Engineer: The binder covers a mostly helical surface of a MarR family transcriptional regulator from Chloroflexota, where hydrophobic side chains lie among charged ones.

The target is: MPEAAASSKSTNEQIARRTLDIIPLVMRVMSAEMRHGTHGVAANHAPILGILEMRPHTLSELAERASVSAPTMSTTITTLEERGWVVRRRSETDRRVVWVEIAQPGRDALAVMQHDVQTRIAQLLTGLSTEQQTALVEGLTVLRDVFAAALEQDPILRKD

The starting minibinder, with three helices, is: GEEEARREFRRELRELRRELYRIKREHRREMAEAAAEAEDEEELEEVEDAAADLAIQAWMIDMLIDIAERLKPEYRDAALELLRRLIEIYRRM

Here is the predicted structure of the unmutated complex.
Amino acid sequence: MPEAAASSKSTNEQIARRTLDIIPLVMRVMSAEMRHGTHGVAANHAPILGILEMRPHTLSELAERASVSAPTMSTTITTLEERGWVVRRRSETDRRVVWVEIAQPGRDALAVMQHDVQTRIAQLLTGLSTEQQTALVEGLTVLRDVFAAALEQDPILRKD
Amino acid sequence: GEEEARREFRRELRELRRELYRIKREHRREMAEAAAEAEDEEELEEVEDAAADLAIQAWMIDMLIDIAERLKPEYRDAALELLRRLIEIYRRM
Repeated sequence: MPEAAASSKSTNEQIARRTLDIIPLVMRVMSAEMRHGTHGVAANHAPILGILEMRPHTLSELAERASVSAPTMSTTITTLEERGWVVRRRSETDRRVVWVEIAQPGRDALAVMQHDVQTRIAQLLTGLSTEQQTALVEGLTVLRDVFAAALEQDPILRKD
Repeated sequence: GEEEARREFRRELRELRRELYRIKREHRREMAEAAAEAEDEEELEEVEDAAADLAIQAWMIDMLIDIAERLKPEYRDAALELLRRLIEIYRRM
């Protein structure tokens, strides 16, 4: 009983460690593909669109997160606005506050980039045997379900 | 109680984000210096590629911090461990 429980706990700790080890590697592959930038979303625009997809931000918040001046961010947002990817709204209660929201064309541009990253990852997997592919799908499905359940069980974390 | 634990967790996330932004600015400065010292177009392109990679990496960590703020209490320690590791890797890039 205690021996079996300790063994199971040790296996979960190994799974956690291996999961944490892979994340930086995946991030390097993703950033390399995103840096390639050949499909309509420049490398310096993807982060801004990604932030806005989660929620609207003020221009000041965007400038802070991008580590640039407000005038520089305003210029960048003007560029994205001209492409139809974002919209500006002035706050009704404080005219100095400018809200920025992603528009549907901006979401579409992100989806194209996500597809490109997915395609690149699929190319890296080309050499796997059928057995390796099956094992990988099964393992990743279990992990995804565990993390998705963790996020869905908190009403604040649910995405609309 | 849980409210106190949640406030402490959010404080730790803000500290991690501040550290991330400090490192990002440091990397930006270093890449600007390297770009100024580039001797030809090939070398400049390599520096610009590295700079773009660093910017994207910082953005991904920043997004993970946003997600972590919403995690169920039992996953907070694991999230902090991951984020600290990612920031340390980013520092060494």

Analyst: All structures and binding effects here are computed, and would need experiments to confirm them.

Engineer: In the binder's third helix, Arg85 lies against target Leu20 and forms a salt bridge with Asp21. What does p.Arg85His do?

Analyst: It is predicted to be harmless. The histidine cannot be placed reliably, but the tie suggests that the salt bridge is dispensable.

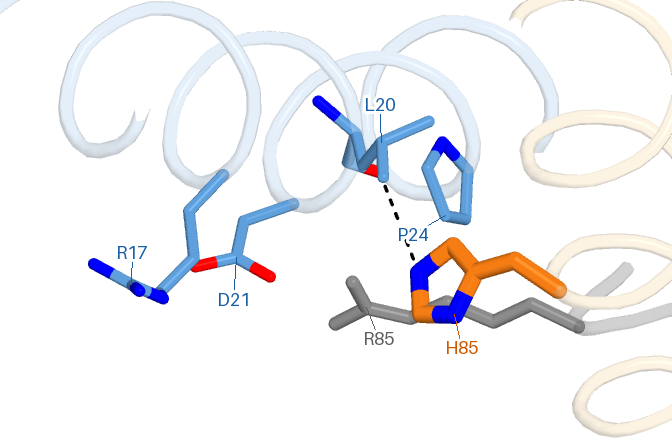
Binder p.Arg85His near target Arg17, Leu20, Asp21 and Pro24, with the old side chain gray, the new one orange and target residues blue. The close-ups each come from a single predicted structure, whose polar contacts are dashed; the text follows the consensus of the predictions, so the two can differ.

Engineer: Take p.Arg28Lys, p.Ile61Val, p.Asp62Gln and p.Leu71Val together. On the target, the original residues respectively graze Ala66 and Ser67, brush Met27, pair with Arg65 and rest on Leu151.

Analyst: The calculation disfavors this variant, and its geometry is uncertain. Losing the charge pair with Arg65 may contribute, but no replacement can be singled out.

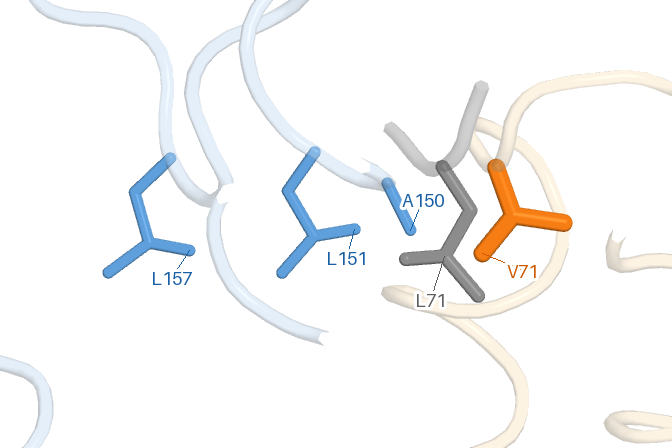
Binder p.Leu71Val beside target Ala150, Leu151 and Leu157.

Engineer: Binder Glu81, in the third helix, leans on target Leu20. What about p.Glu81Arg?

Analyst: Predicted binding is about the same. The arginine makes no lasting target contact, so the original touch probably adds little.

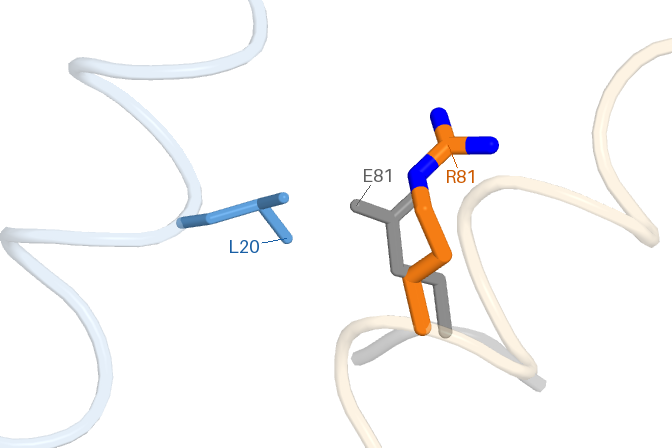
Binder p.Glu81Arg near target Leu20.

Engineer: And p.Tyr21Phe, where the binder's first helix meets target Arg65?

Analyst: The score ties with the incumbent's. Phenylalanine still lies against Arg65, suggesting that the hydroxyl is unnecessary. Binder Lys24 also gains a hydrogen bond to the backbone of target Ala66.

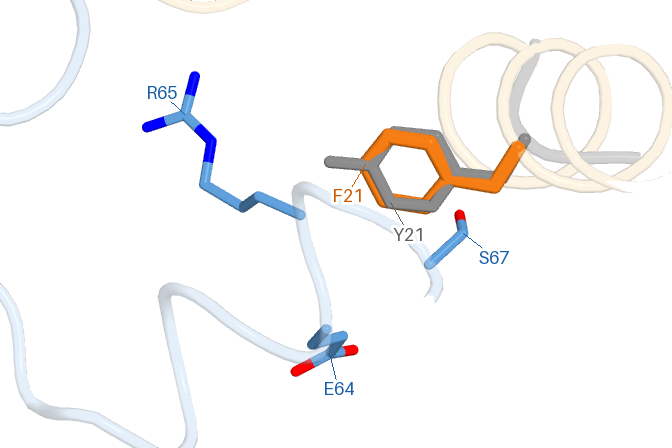
Binder p.Tyr21Phe with target Glu64, Arg65 and Ser67.

Engineer: Ile56, in the binder's second helix, contacts target Ser31, Met34 and Arg35. How does p.Ile56Met fare?

Analyst: The calculation has no real preference. The new contacts are unresolved, though methionine may supply similar hydrophobic bulk.

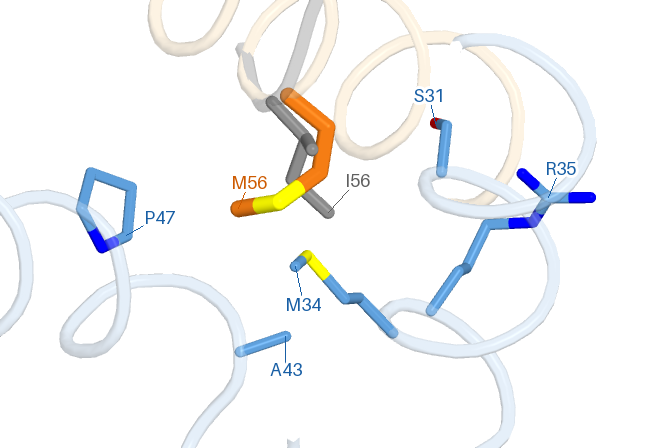
Binder p.Ile56Met among target Ser31, Met34, Arg35, Ala43 and Pro47.

Engineer: Does p.Leu82Met matter? That third-helix leucine sits on target Leu20 and Ile23.

Analyst: Little change in binding is expected. No dependable structure emerges, but a nonpolar replacement plausibly suits those nonpolar neighbors.

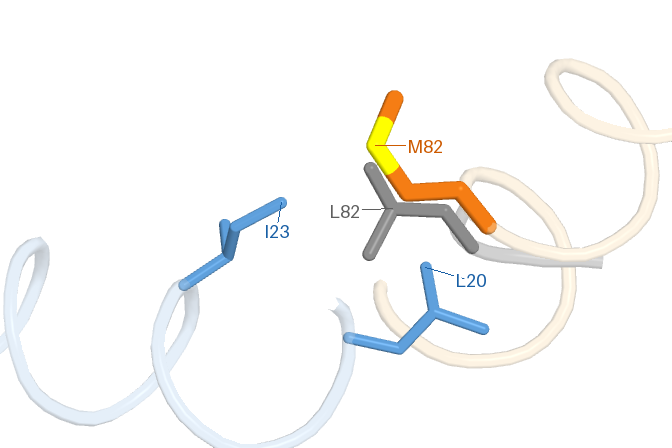
Binder p.Leu82Met beside target Leu20 and Ile23.

Engineer: Binder Leu64, in the second helix, only just reaches target Met27. What happens with p.Leu64Phe?

Analyst: It is predicted to be neutral. The ring engages target Ile23 and Met27, and binder Arg28 gains a hydrogen bond to the backbone of target Ala66. Why that brings no benefit is unclear.

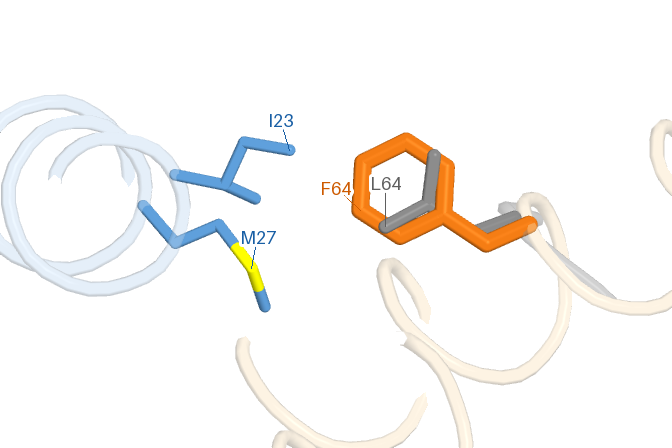
Binder p.Leu64Phe with target Ile23 and Met27.

Engineer: Consider p.Arg17Lys, p.Lys24Pro, p.Leu82Glu and p.Leu86Val. Binder Arg17 sits near the like-charged target Arg65, whose backbone Lys24 hydrogen-bonds. Between them, the leucines cover target Leu20, Ile23, Pro24 and Met27.

Analyst: The combination is predicted to diminish binding, and its arrangement is uncertain. Proline could disrupt the first helix, and glutamate brings charge to a hydrophobic patch, but their effects cannot be separated.

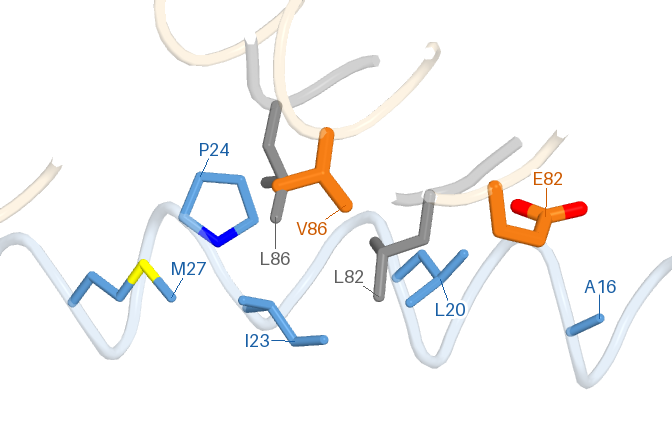
Binder p.Leu82Glu and p.Leu86Val near target Ala16, Leu20, Ile23, Pro24 and Met27.

Engineer: Ala78, in the binder's third helix, has no consistent target contact. What does p.Ala78Trp do?

Analyst: It is predicted to boost binding, and this variant becomes the incumbent. Tryptophan reaches target Thr19, Leu20 and Phe147, probably burying nonpolar surface that alanine is too short to cover. Binder Arg70 also gains a backbone hydrogen bond with target Glu152, and binder Leu71 meets target Ala150.

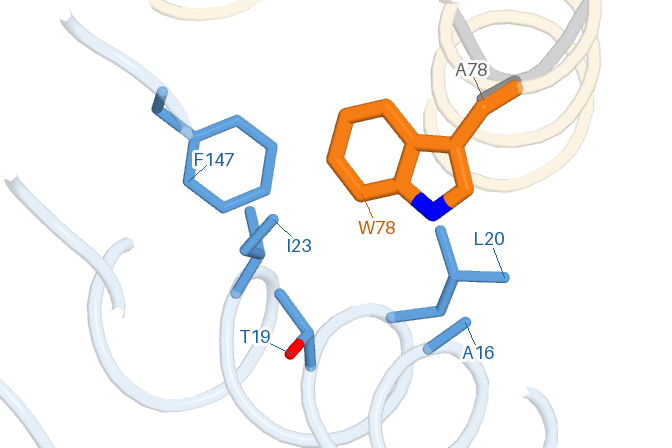
Binder p.Ala78Trp among target Ala16, Thr19, Leu20, Ile23 and Phe147.

Engineer: On that design, try p.Asp49Asn. This second-helix aspartate forms a salt bridge with target Arg35.

Analyst: The score stays about level, so the incumbent stands. Asparagine rests against Arg35 without the bridge, while binder Ile56 loses touch with that arginine. The charge seems optional.

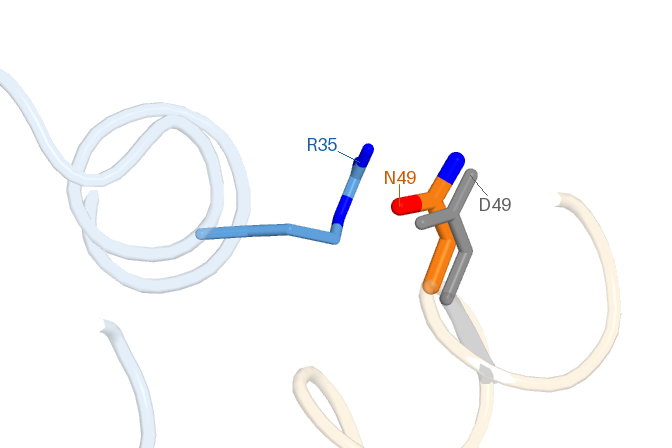
Binder p.Asp49Asn beside target Arg35.

Engineer: A helical turn along, binder Ala52 also touches target Arg35. What about p.Ala52Phe?

Analyst: This variant is superior by the score and takes over. The ring spans target Met34, Arg35 and Ala43. That broader nonpolar coverage probably outweighs the contacts lost by binder Lys24 with target Ser67 and binder Ile56 with Arg35.

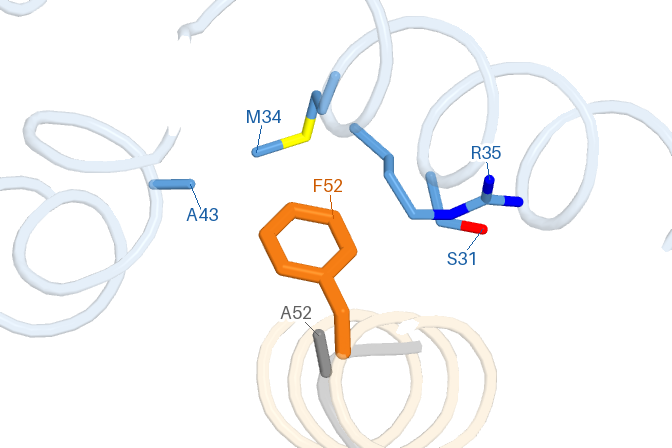
Binder p.Ala52Phe with target Ser31, Met34, Arg35 and Ala43.

Engineer: Tyr75, in the binder's third helix, lies on target Ala150. How does p.Tyr75Arg compare?

Analyst: It is predicted to be harmful. Arginine merely skims target Val146 and Ala150, and the binder's loop loses contacts: Leu71 with Ala150, and Lys72 with target Leu151 and Glu152. The ring may fit this nonpolar spot better and steady the loop.

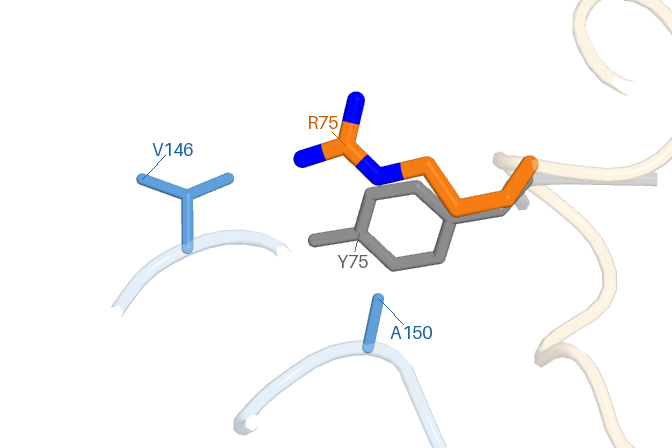
Binder p.Tyr75Arg near target Val146 and Ala150.

Engineer: Now combine p.Ala55Ile, p.Trp59Gly, p.Leu71Ala and p.Glu88Ala. Binder Ala55 and Glu88 make no persistent target contact. Trp59, in the second helix, covers target Met34, Pro47 and Ile51, and Leu71 touches target Ala150 and Leu151.

Analyst: The calculation favors the set, making it the incumbent. Ile55 settles on target Ala43 and Pro47. Gly59 and Ala71 keep only faint contacts, and Ala88 has no steady one. Binder Ile67 and Arg70 gain target Leu151 and Asp154 respectively, while binder Lys72 and Arg76 lose target Glu152. Shifting bulk from position 59 to 55 may seat the helix better, but the credit belongs to the group.

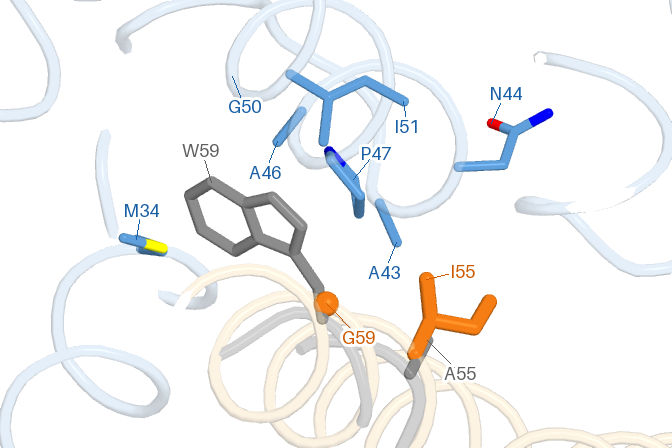
Binder p.Trp59Gly and p.Ala55Ile with target Met34, Ala43, Asn44, Ala46, Pro47, Gly50 and Ile51.

Engineer: What of p.Arg17Trp, p.Lys72Met, p.Leu86Tyr and p.Ile89Val? Binder Arg17 is still near target Arg65. Lys72 hydrogen-bonds to the backbone of target Ala149 and Ala150 and touches Leu151. Leu86 and Ile89 share target Pro24, with Leu86 also on Met27.

Analyst: Together they are predicted to diminish binding sharply. With no trustworthy structure, the cause is open. Tyrosine might crowd the patch around Pro24, or methionine might loosen the loop's hold.

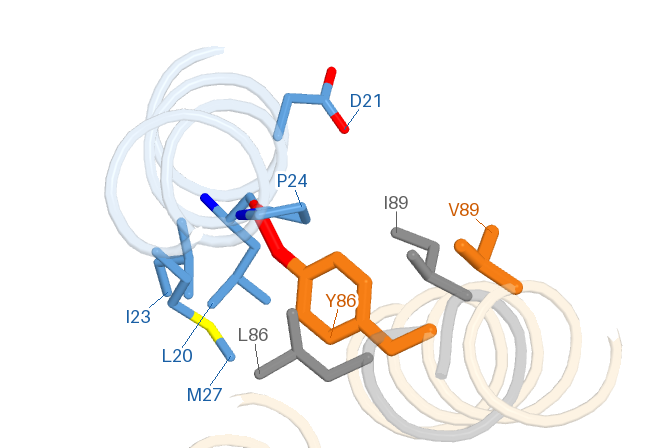
Binder p.Leu86Tyr and p.Ile89Val near target Leu20, Asp21, Ile23, Pro24 and Met27.

Engineer: Binder Lys24, in the first helix, hydrogen-bonds to the backbone of target Arg65. What does p.Lys24Gln change?

Analyst: It is predicted to be harmless, and the incumbent stays. Glutamine touches and hydrogen-bonds to target Ser67 instead, and binder Leu64 settles on target Met27. One polar contact apparently substitutes for another.

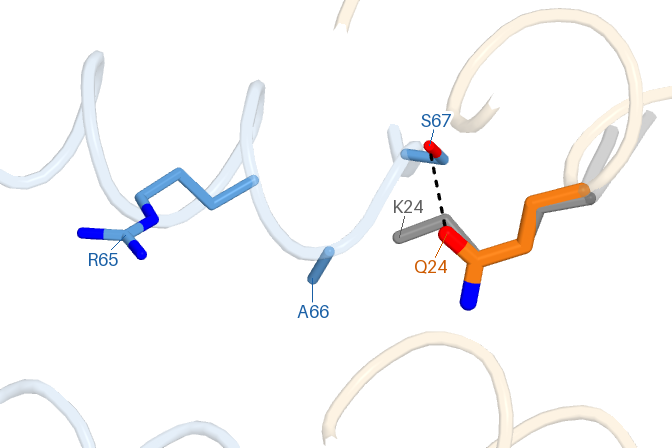
Binder p.Lys24Gln beside target Arg65, Ala66 and Ser67.

Engineer: Which design is best overall?

Analyst: The one carrying p.Ala78Trp, p.Ala52Phe, p.Ala55Ile, p.Trp59Gly, p.Leu71Ala and p.Glu88Ala. It is far superior to the start by the score, and its interface is predicted with confidence.

Its sequence is: GEEEARREFRRELRELRRELYRIKREHRREMAEAAAEAEDEEELEEVEDAAFDLIIQAGMIDMLIDIAERAKPEYRDWALELLRRLIAIYRRM

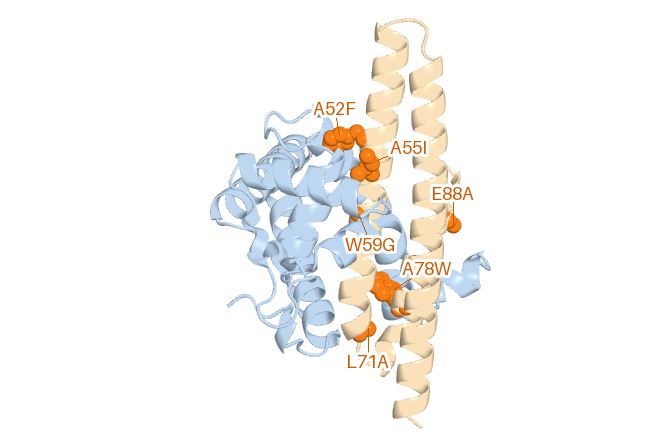
The final complex, with the target pale blue, the binder pale orange and side chains that differ from the start as orange spheres.

Engineer: So what does this target want from a binder?

Analyst: The predictions favor large aromatics where alanine leaves nonpolar surface uncovered: binder Trp78 on target Thr19, Leu20 and Phe147, and binder Phe52 on target Met34, Arg35 and Ala43. They also prefer tyrosine to arginine at binder position 75.

Hydrophobic binder residues 55, 56, 60, 82, 86 and 89 cover the target from Leu20 to Pro47, and binder Asp62 and Asp66 pair with target Arg65, though these contacts are mostly untested singly. Binder charges at 49 and 85 look negotiable, and bulk is not always rewarded: phenylalanine at 64 adds nothing, and the best design has glycine at 59.

Proline in the first helix, charge at 82, removing the charge at 62 and resizing 86 all call for caution, although each appears only within a disfavored combination.